# Mutating a minibinder against Cmr5

The target is the bacterial CRISPR type III-B/RAMP module-associated protein Cmr5.

Target sequence: MKTRDQVRAERANALVTALKPETLEEYVGELRELPAMVVQSGIGPTLAFFKARSGPVRSTLYDHLSSWVCEIVFAEPKGDLLTLVMANPASKLMRAQEEALSLAAWLRRFAEARDPKARKS

Starting binder: SEAARRSQRNLLRFFVYLLRNYRGDDPIDRDVVRRYAASGGGRRFDVRLSEEEIADIAAAARLFRAAQ

In silico complex, binder last:
């Protein structure tokens, strides 16, 4: 049986592997900022901000977080994360935030490994 | 760039300020965003709002309110 973190890492790897290489640098940049934005401003406003400022990278990142967290925290694999976060009690909001940030950490790690311009020595 | 990332964080801070302080019953549209940016909110958060950023904030406010 795989641990939850193993399943999370496998999902993150699959999602990053599917990215077009030319999007990797911007994708990493968005992921580097995401934890501070969520901590400072809350997950609801941050998700609305990302969803509203659509471009291929931000839209893709939103979809990556949304599909995973809706499935894992809300049992709604076809749901929308902003909608579910805003419609549910604070206890599920905290779980959603924790899960989103945990996936984001794996997404960043895998994306940085594939991005030649992400100079991590 | 670091300047672009810093600007984005300040824009989000302005957005949260707007959500917390807007007291009207009408949707937060571009005119509301412009008004709050001009009156001191924008200067407080060191953001200069382009028309694209104004539209983005109004859209974010609509998405946020619709999800409540």
């Amino acid at each position: 049986m795989k641990t939850r973190d193993q399943v999370r890492a496998e999902r993150a790897n699959a999602l990053v592997t599917a990215l077009k290489p030319e999007t990797l640098e911007e994708y990493v940049g968005e992921l580097r900022e995401l934890p501070a934005m969520v901590v400072q401003s809350g997950i609801g406003p941050t998700l609305a901000f990302f969803k509203a400022r659509s471009g291929p990278v931000r839209s893709t990142l939103y979809d990556h977080l949304s599909s995973w967290v809706c499935e894992i925290v809300f049992a709604e694999p076809k749901g929308d994360l902003l909608t579910l976060v805003m419609a549910n009690p604070a206890s599920k909001l905290m779980r959603a935030q924790e899960e989103a940030l945990s996936l984001a950490a794996w997404l960043r790690r895998f994306a940085e490994a594939r991005d030649p311009k992400a100079r991590k020595s | 760039s670091e300047a672009a990332r810093r600007s984005q964080r300040n824009l989000l801070r302005f957005f949260v300020y707007l959500l917390r302080n807007y007291r009207g019953d009408d949707p937060i549209d571009r005119d509301v965003v412009r008004r709050y940016a001009a009156s001191g909110g924008g200067r407080r958060f060191d953001v200069r709002l382009s028309e694209e950023e104004i539209a983005d904030i109004a859209a974010a406010a609509r998405l946020f309110r619709a999800a409540q």

All structures and binding outcomes here are computed predictions, not measurements.

## Variant 1

Q: Binder Leu12, in helix 1, touches target Met37, Ser41 and Phe49. True or false: L12F strengthens predicted binding.

A: True, predicted binding improves. Phe12 keeps those neighbors and adds target Pro45 and Thr46, so the ring probably fills this largely nonpolar patch better. Binder Asp56 also gains a hydrogen bond to target Ser54. This becomes the parent sequence.

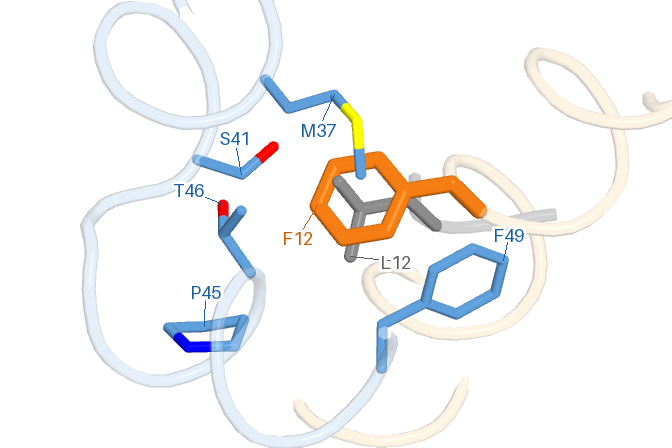
L12F beside target Met37, Ser41, Pro45, Thr46 and Phe49, with the old side chain gray, the new one orange and target residues blue. Here and below, any dashes link polar atoms that lie close in one sampled model; only those that persist from model to model count as bonds in the text.

## Variant 2

Q: Binder Gln8, in helix 1, hydrogen-bonds to target Arg53 and Arg58. Does Q8L make the modelled binder stickier?

A: Yes, it is predicted to be stickier. Leu8 gives up those bonds and nestles against target Glu30, Glu33, Met37 and Phe49. Covering nonpolar surface seems to be worth more here than the hydrogen bonds. Q8L joins the parent sequence.

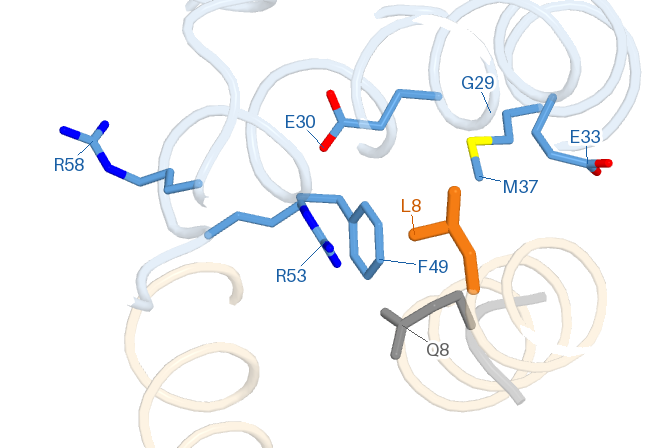
Q8L with target Glu30, Glu33, Met37, Phe49, Arg53 and Arg58.

## Variant 3

Q: Binder Ser1 grazes target Glu25, Leu8 covers the Met37/Phe49 patch, and Phe64, in helix 4, meets target Gly44, Pro45, Ala48 and Met86. Quick sanity check on S1P+L8I+F64M: gain, loss, or wash?

A: A large predicted loss. Pro1 and Met64 keep the old contacts, but Ile8 reaches only target Glu33, and binder Ile57 loses target Phe49. Isoleucine's branching near the backbone may fit poorly, though no mutation is isolated.

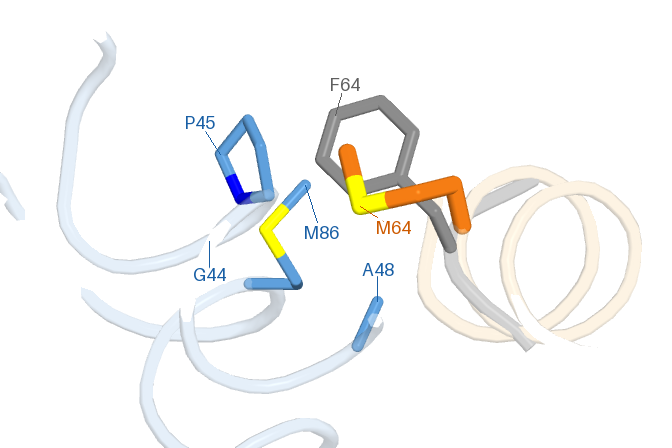
F64M with target Gly44, Pro45, Ala48 and Met86.

## Variant 4

Q: Binder Leu11 (helix 1) and Ile57 (helix 4) touch target Phe49, while binder Ala59 just brushes target Ala52. Is L11Q+I57L+A59E harmful or helpful?

A: Helpful, the prediction suggests. Gln11 and Leu57 both stay against Phe49, and the longer Glu59 rests more fully on Ala52. These small contact changes do not show which mutation matters. All three enter the parent sequence.

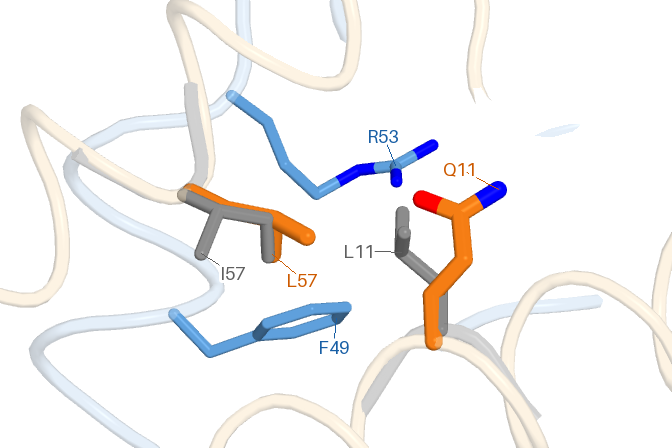
L11Q and I57L with target Phe49 and Arg53.

## Variant 5

Q: Binder Arg5 lies along target Gly29 and Arg32 and salt-bridges Glu33. Binder Leu19 touches target Pro45, and binder Ala60 skims target Ala48, Phe49 and Ala52. True or false: R5M+L19M+A60Y strengthens predicted binding.

A: False; predicted binding gets much weaker. Met5 keeps only Gly29, Met19 has no stable contact, and Tyr60 presses against target Phe49, Ala52 and Arg53. The lost salt bridge, lost packing or crowding by tyrosine could each contribute.

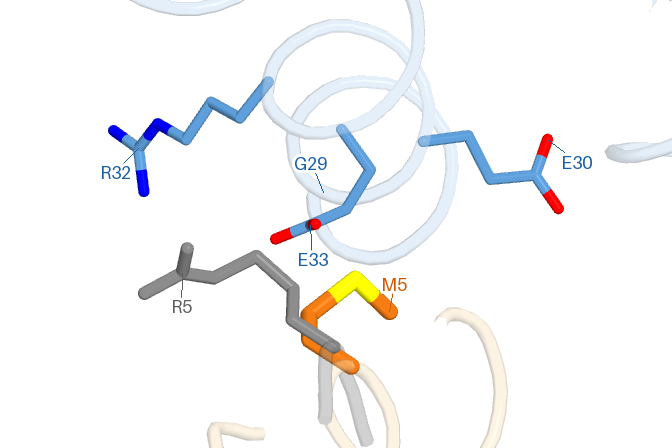
R5M with target Gly29, Glu30, Arg32 and Glu33.

## Variant 6

Q: Binder Leu57 leans on target Phe49. Does L57D make the modelled binder stickier?

A: No, it is predicted to be far less sticky, and the complex cannot be modelled reliably. Putting a short, charged side chain against an aromatic ring probably costs both packing and favorable contact with water.

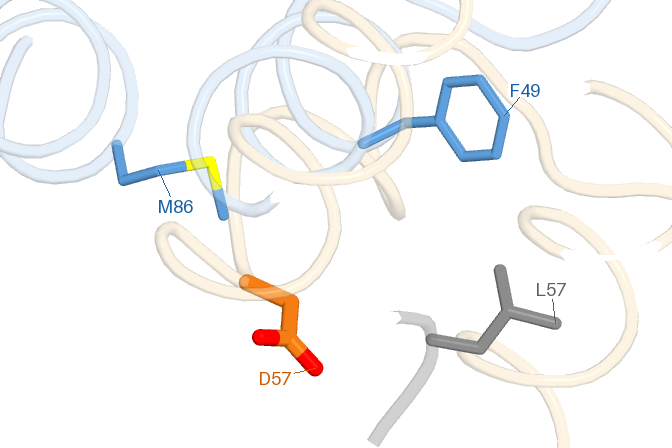
L57D overlaid on the parent's pose, with target Phe49 and Met86.

## Variant 7

Q: Binder Glu59, in helix 4, rests on target Ala52. Quick sanity check on E59M: gain, loss, or wash?

A: A predicted wash. Met59 keeps that contact, and binder Asp56 now touches Ala52 too. The negative charge at 59 seems dispensable, but the parent sequence keeps Glu59.

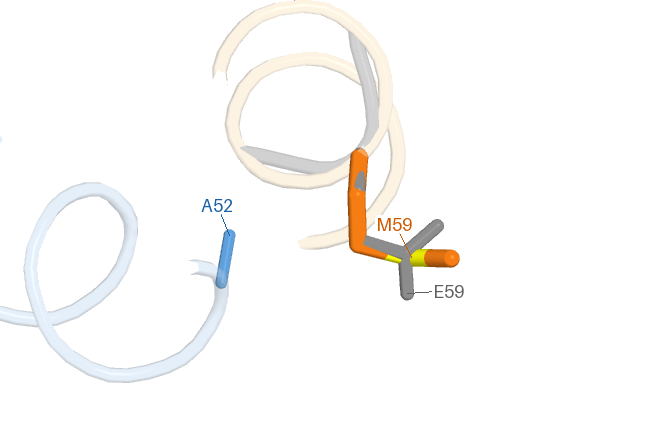
E59M with target Ala52.

## Variant 8

Q: Binder Phe64 covers target Gly44, Pro45, Ala48 and Met86. Is F64Y harmful or helpful?

A: Neither, apparently, in the prediction. Tyr64 has the same neighbors, and its hydroxyl seems to be tolerated without adding anything. Phe64 stays.

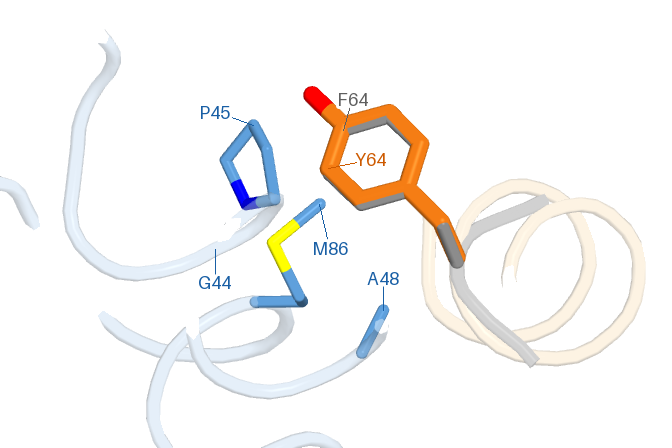
F64Y with target Gly44, Pro45, Ala48 and Met86.

## Variant 9

Q: Binder Leu19 touches target Pro45. In helix 4, binder Glu52 hydrogen-bonds to target Ser54 and the Gly55 backbone, while binder Asp56 lies against target Arg53 and bonds to Ser54. True or false: L19K+E52K+D56Y strengthens predicted binding.

A: False; predicted binding gets much weaker, and no trustworthy arrangement emerges. A charge beside Pro45 or disrupted bonding to the target loop might be responsible, but the effects cannot be separated.

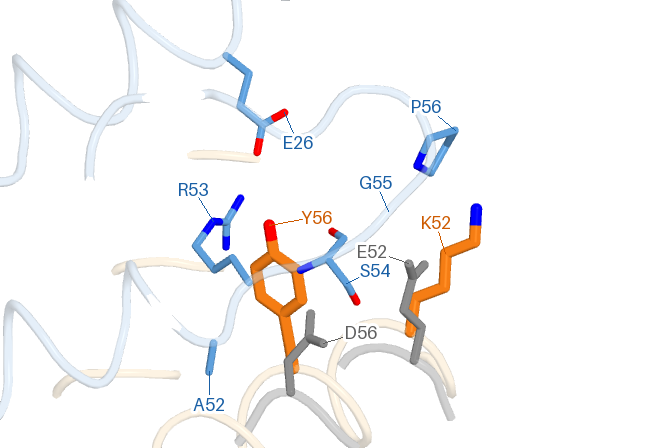
D56Y and E52K overlaid on the parent's pose, with target Ala52, Arg53, Ser54, Gly55 and Pro56.

## Variant 10

Q: Binder Leu8 covers the target's Met37/Phe49 patch, Phe15 touches target Pro45 and Phe49, and Phe64 spans target Gly44, Pro45, Ala48 and Met86. Does L8E+F15L+F64L make the modelled binder stickier?

A: No, it is predicted to be less sticky. Glu8 leaves the patch for salt bridges with target Arg53 and Arg58, Leu15 loses Pro45, and Leu64 keeps its neighbors. Binder Arg5 also loses its bridge to target Glu33. The new polar contacts apparently cannot repay these losses.

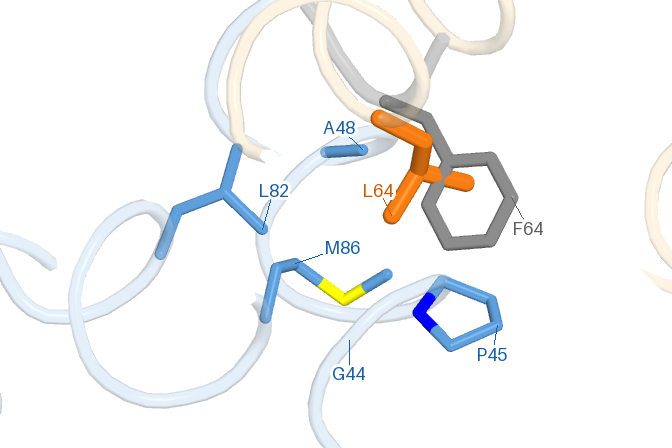
F64L with target Gly44, Pro45, Ala48, Leu82 and Met86.

## Variant 11

Q: In the parent sequence, Phe64 sits over target Gly44, Pro45, Ala48 and Met86. Quick sanity check on F64L alone: gain, loss, or wash?

A: A predicted wash, so Phe64 stays. Leu64 reaches the same residues, suggesting that a ring is optional. This points to L8E, F15L or both as the likelier trouble in variant 10.

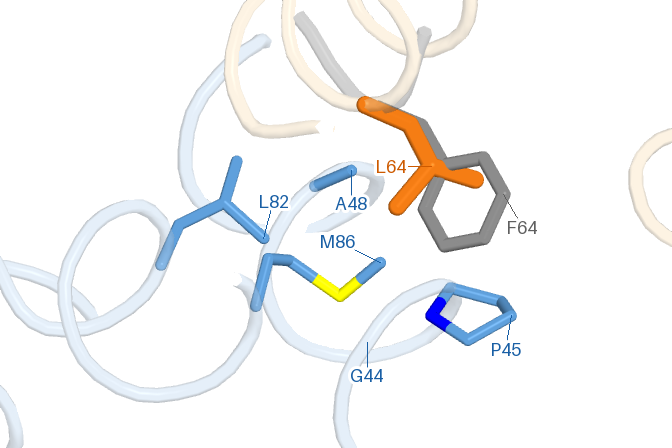
F64L with target Gly44, Pro45, Ala48, Leu82 and Met86.

## Variant 12

Q: Binder Leu8 contacts target Glu30 and Glu33 as well as Met37 and Phe49. Is L8K harmful or helpful?

A: Harmful, by the prediction. Lys8 salt-bridges Glu30 and still touches Phe49, but loses Met37 and Glu33 and approaches the positive target Arg53. Lost packing and repulsion probably outweigh the bridge.

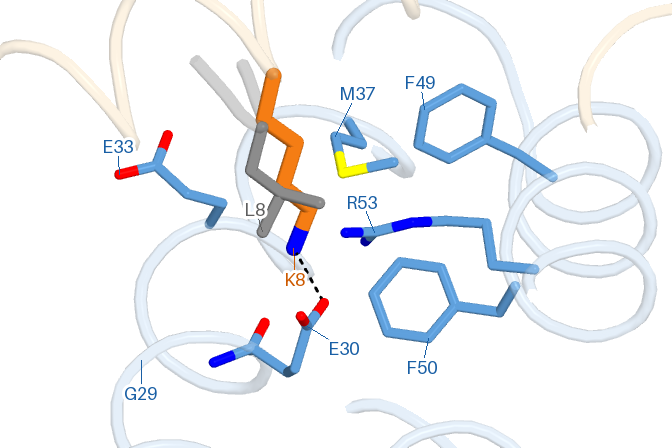
L8K with target Glu30, Glu33, Met37, Phe49 and Arg53.

## Variant 13

Q: Binder Leu8 lies between the target's glutamates 30 and 33 and its nonpolar Met37 and Phe49. True or false: L8R strengthens predicted binding.

A: False; predicted binding gets weaker. Arg8 bridges to Glu30 and keeps Phe49, but misses Met37 and nears target Arg53 and Arg58. As with lysine, binder Arg5 slips off target Gly29 and Arg32. A charge seems a poor trade for leucine's fit.

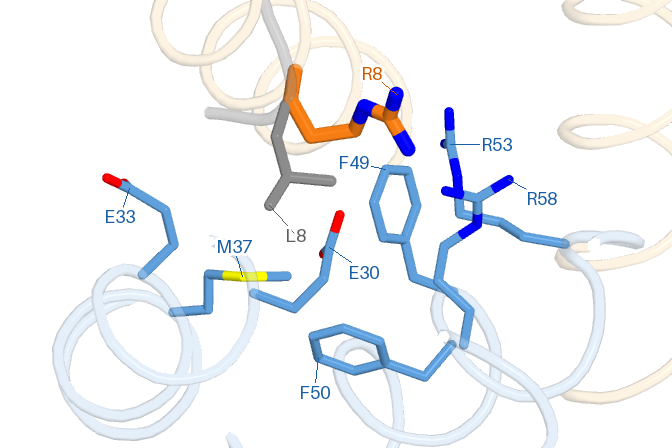
L8R with target Glu30, Glu33, Met37, Phe49, Arg53 and Arg58.

## Variant 14

Q: Binder Glu52 hydrogen-bonds to target Ser54 and the Gly55 backbone. Does E52T make the modelled binder stickier?

A: No, it is predicted to be about equally sticky. The shorter Thr52 only grazes Ser54, so those bonds probably contribute little, perhaps because water can replace them. Glu52 stays.

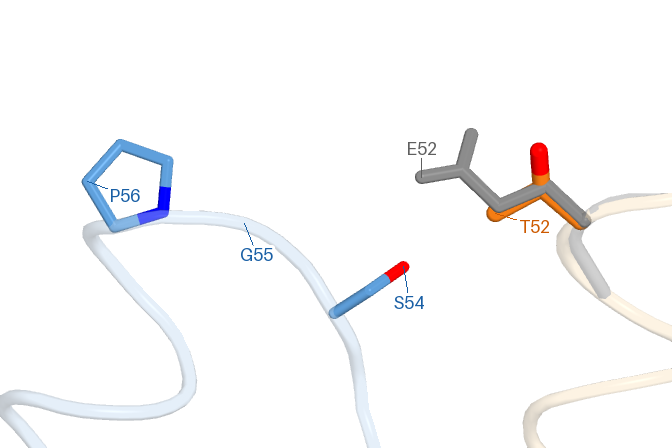
E52T with target Ser54, Gly55 and Pro56.

## Variant 15

Q: Binder Asp56 lies against target Arg53 and hydrogen-bonds to Ser54. Quick sanity check on D56R: gain, loss, or wash?

A: A predicted wash, and Asp56 stays. Arg56 touches target Arg58 and sits near Arg53 despite their like charges, while a new salt bridge from binder Glu52 to Arg58 may compensate. This tolerance casts some suspicion on L19K in variant 9, though none of those mutations is tested alone.

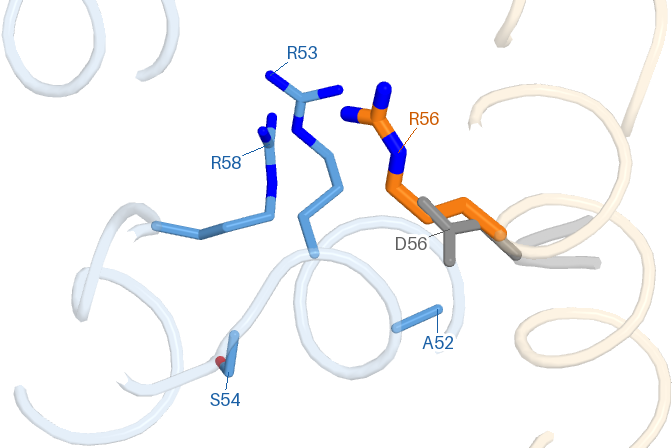
D56R with target Ala52, Arg53, Ser54 and Arg58.

## Variant 16

Q: In helix 1, binder Arg5 salt-bridges target Glu33, Leu8 covers the Met37/Phe49 patch, and Phe15 touches target Pro45 and Phe49. Is R5S+L8E+F15R harmful or helpful?

A: Very harmful, apparently: the prediction finds no dependable binding position. Removing a salt bridge while charging two nonpolar contacts plausibly unseats the helix, though no single mutation can be blamed.

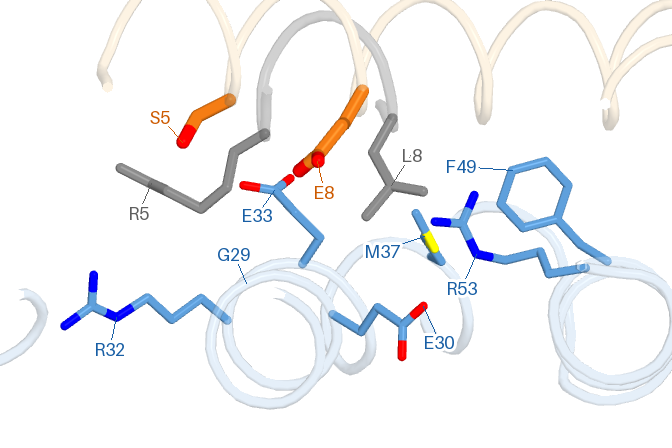
L8E and R5S overlaid on the parent's pose, with target Gly29, Glu30, Arg32, Glu33, Met37, Phe49 and Arg53.

## What Cmr5 wants from a binder

The best design is variant 4, carrying Q8L+L11Q+L12F+I57L+A59E. Its interface is confidently modelled, and its predicted binding is far better than the starting binder's.

Final binder: SEAARRSLRNQFRFFVYLLRNYRGDDPIDRDVVRRYAASGGGRRFDVRLSEEEIADLAEAARLFRAAQ

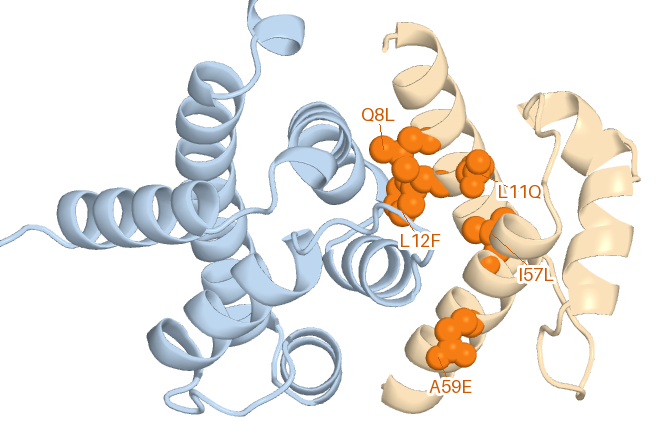
The final complex, with the target pale blue, the binder pale orange and side chains that differ from the start as orange spheres.

The predictions favor nonpolar coverage of target Met37, Pro45 and Phe49 by binder helices 1 and 4. The clearest preferences are leucine at binder position 8, phenylalanine at 12 and a nonpolar residue such as leucine at 57. Keeping binder Phe15, Leu19, a small Ala60 and the Arg5 bridge to target Glu33 also looks prudent, although these are only changed in combinations.

Elsewhere the binder has more freedom. Position 64 accepts phenylalanine, tyrosine or leucine, 59 accepts glutamate or methionine, and 52 and 56 each tolerate losing their negative charge.

Above all, the predictions favor avoiding charged side chains at binder positions 8 and 57, even where a salt bridge is on offer.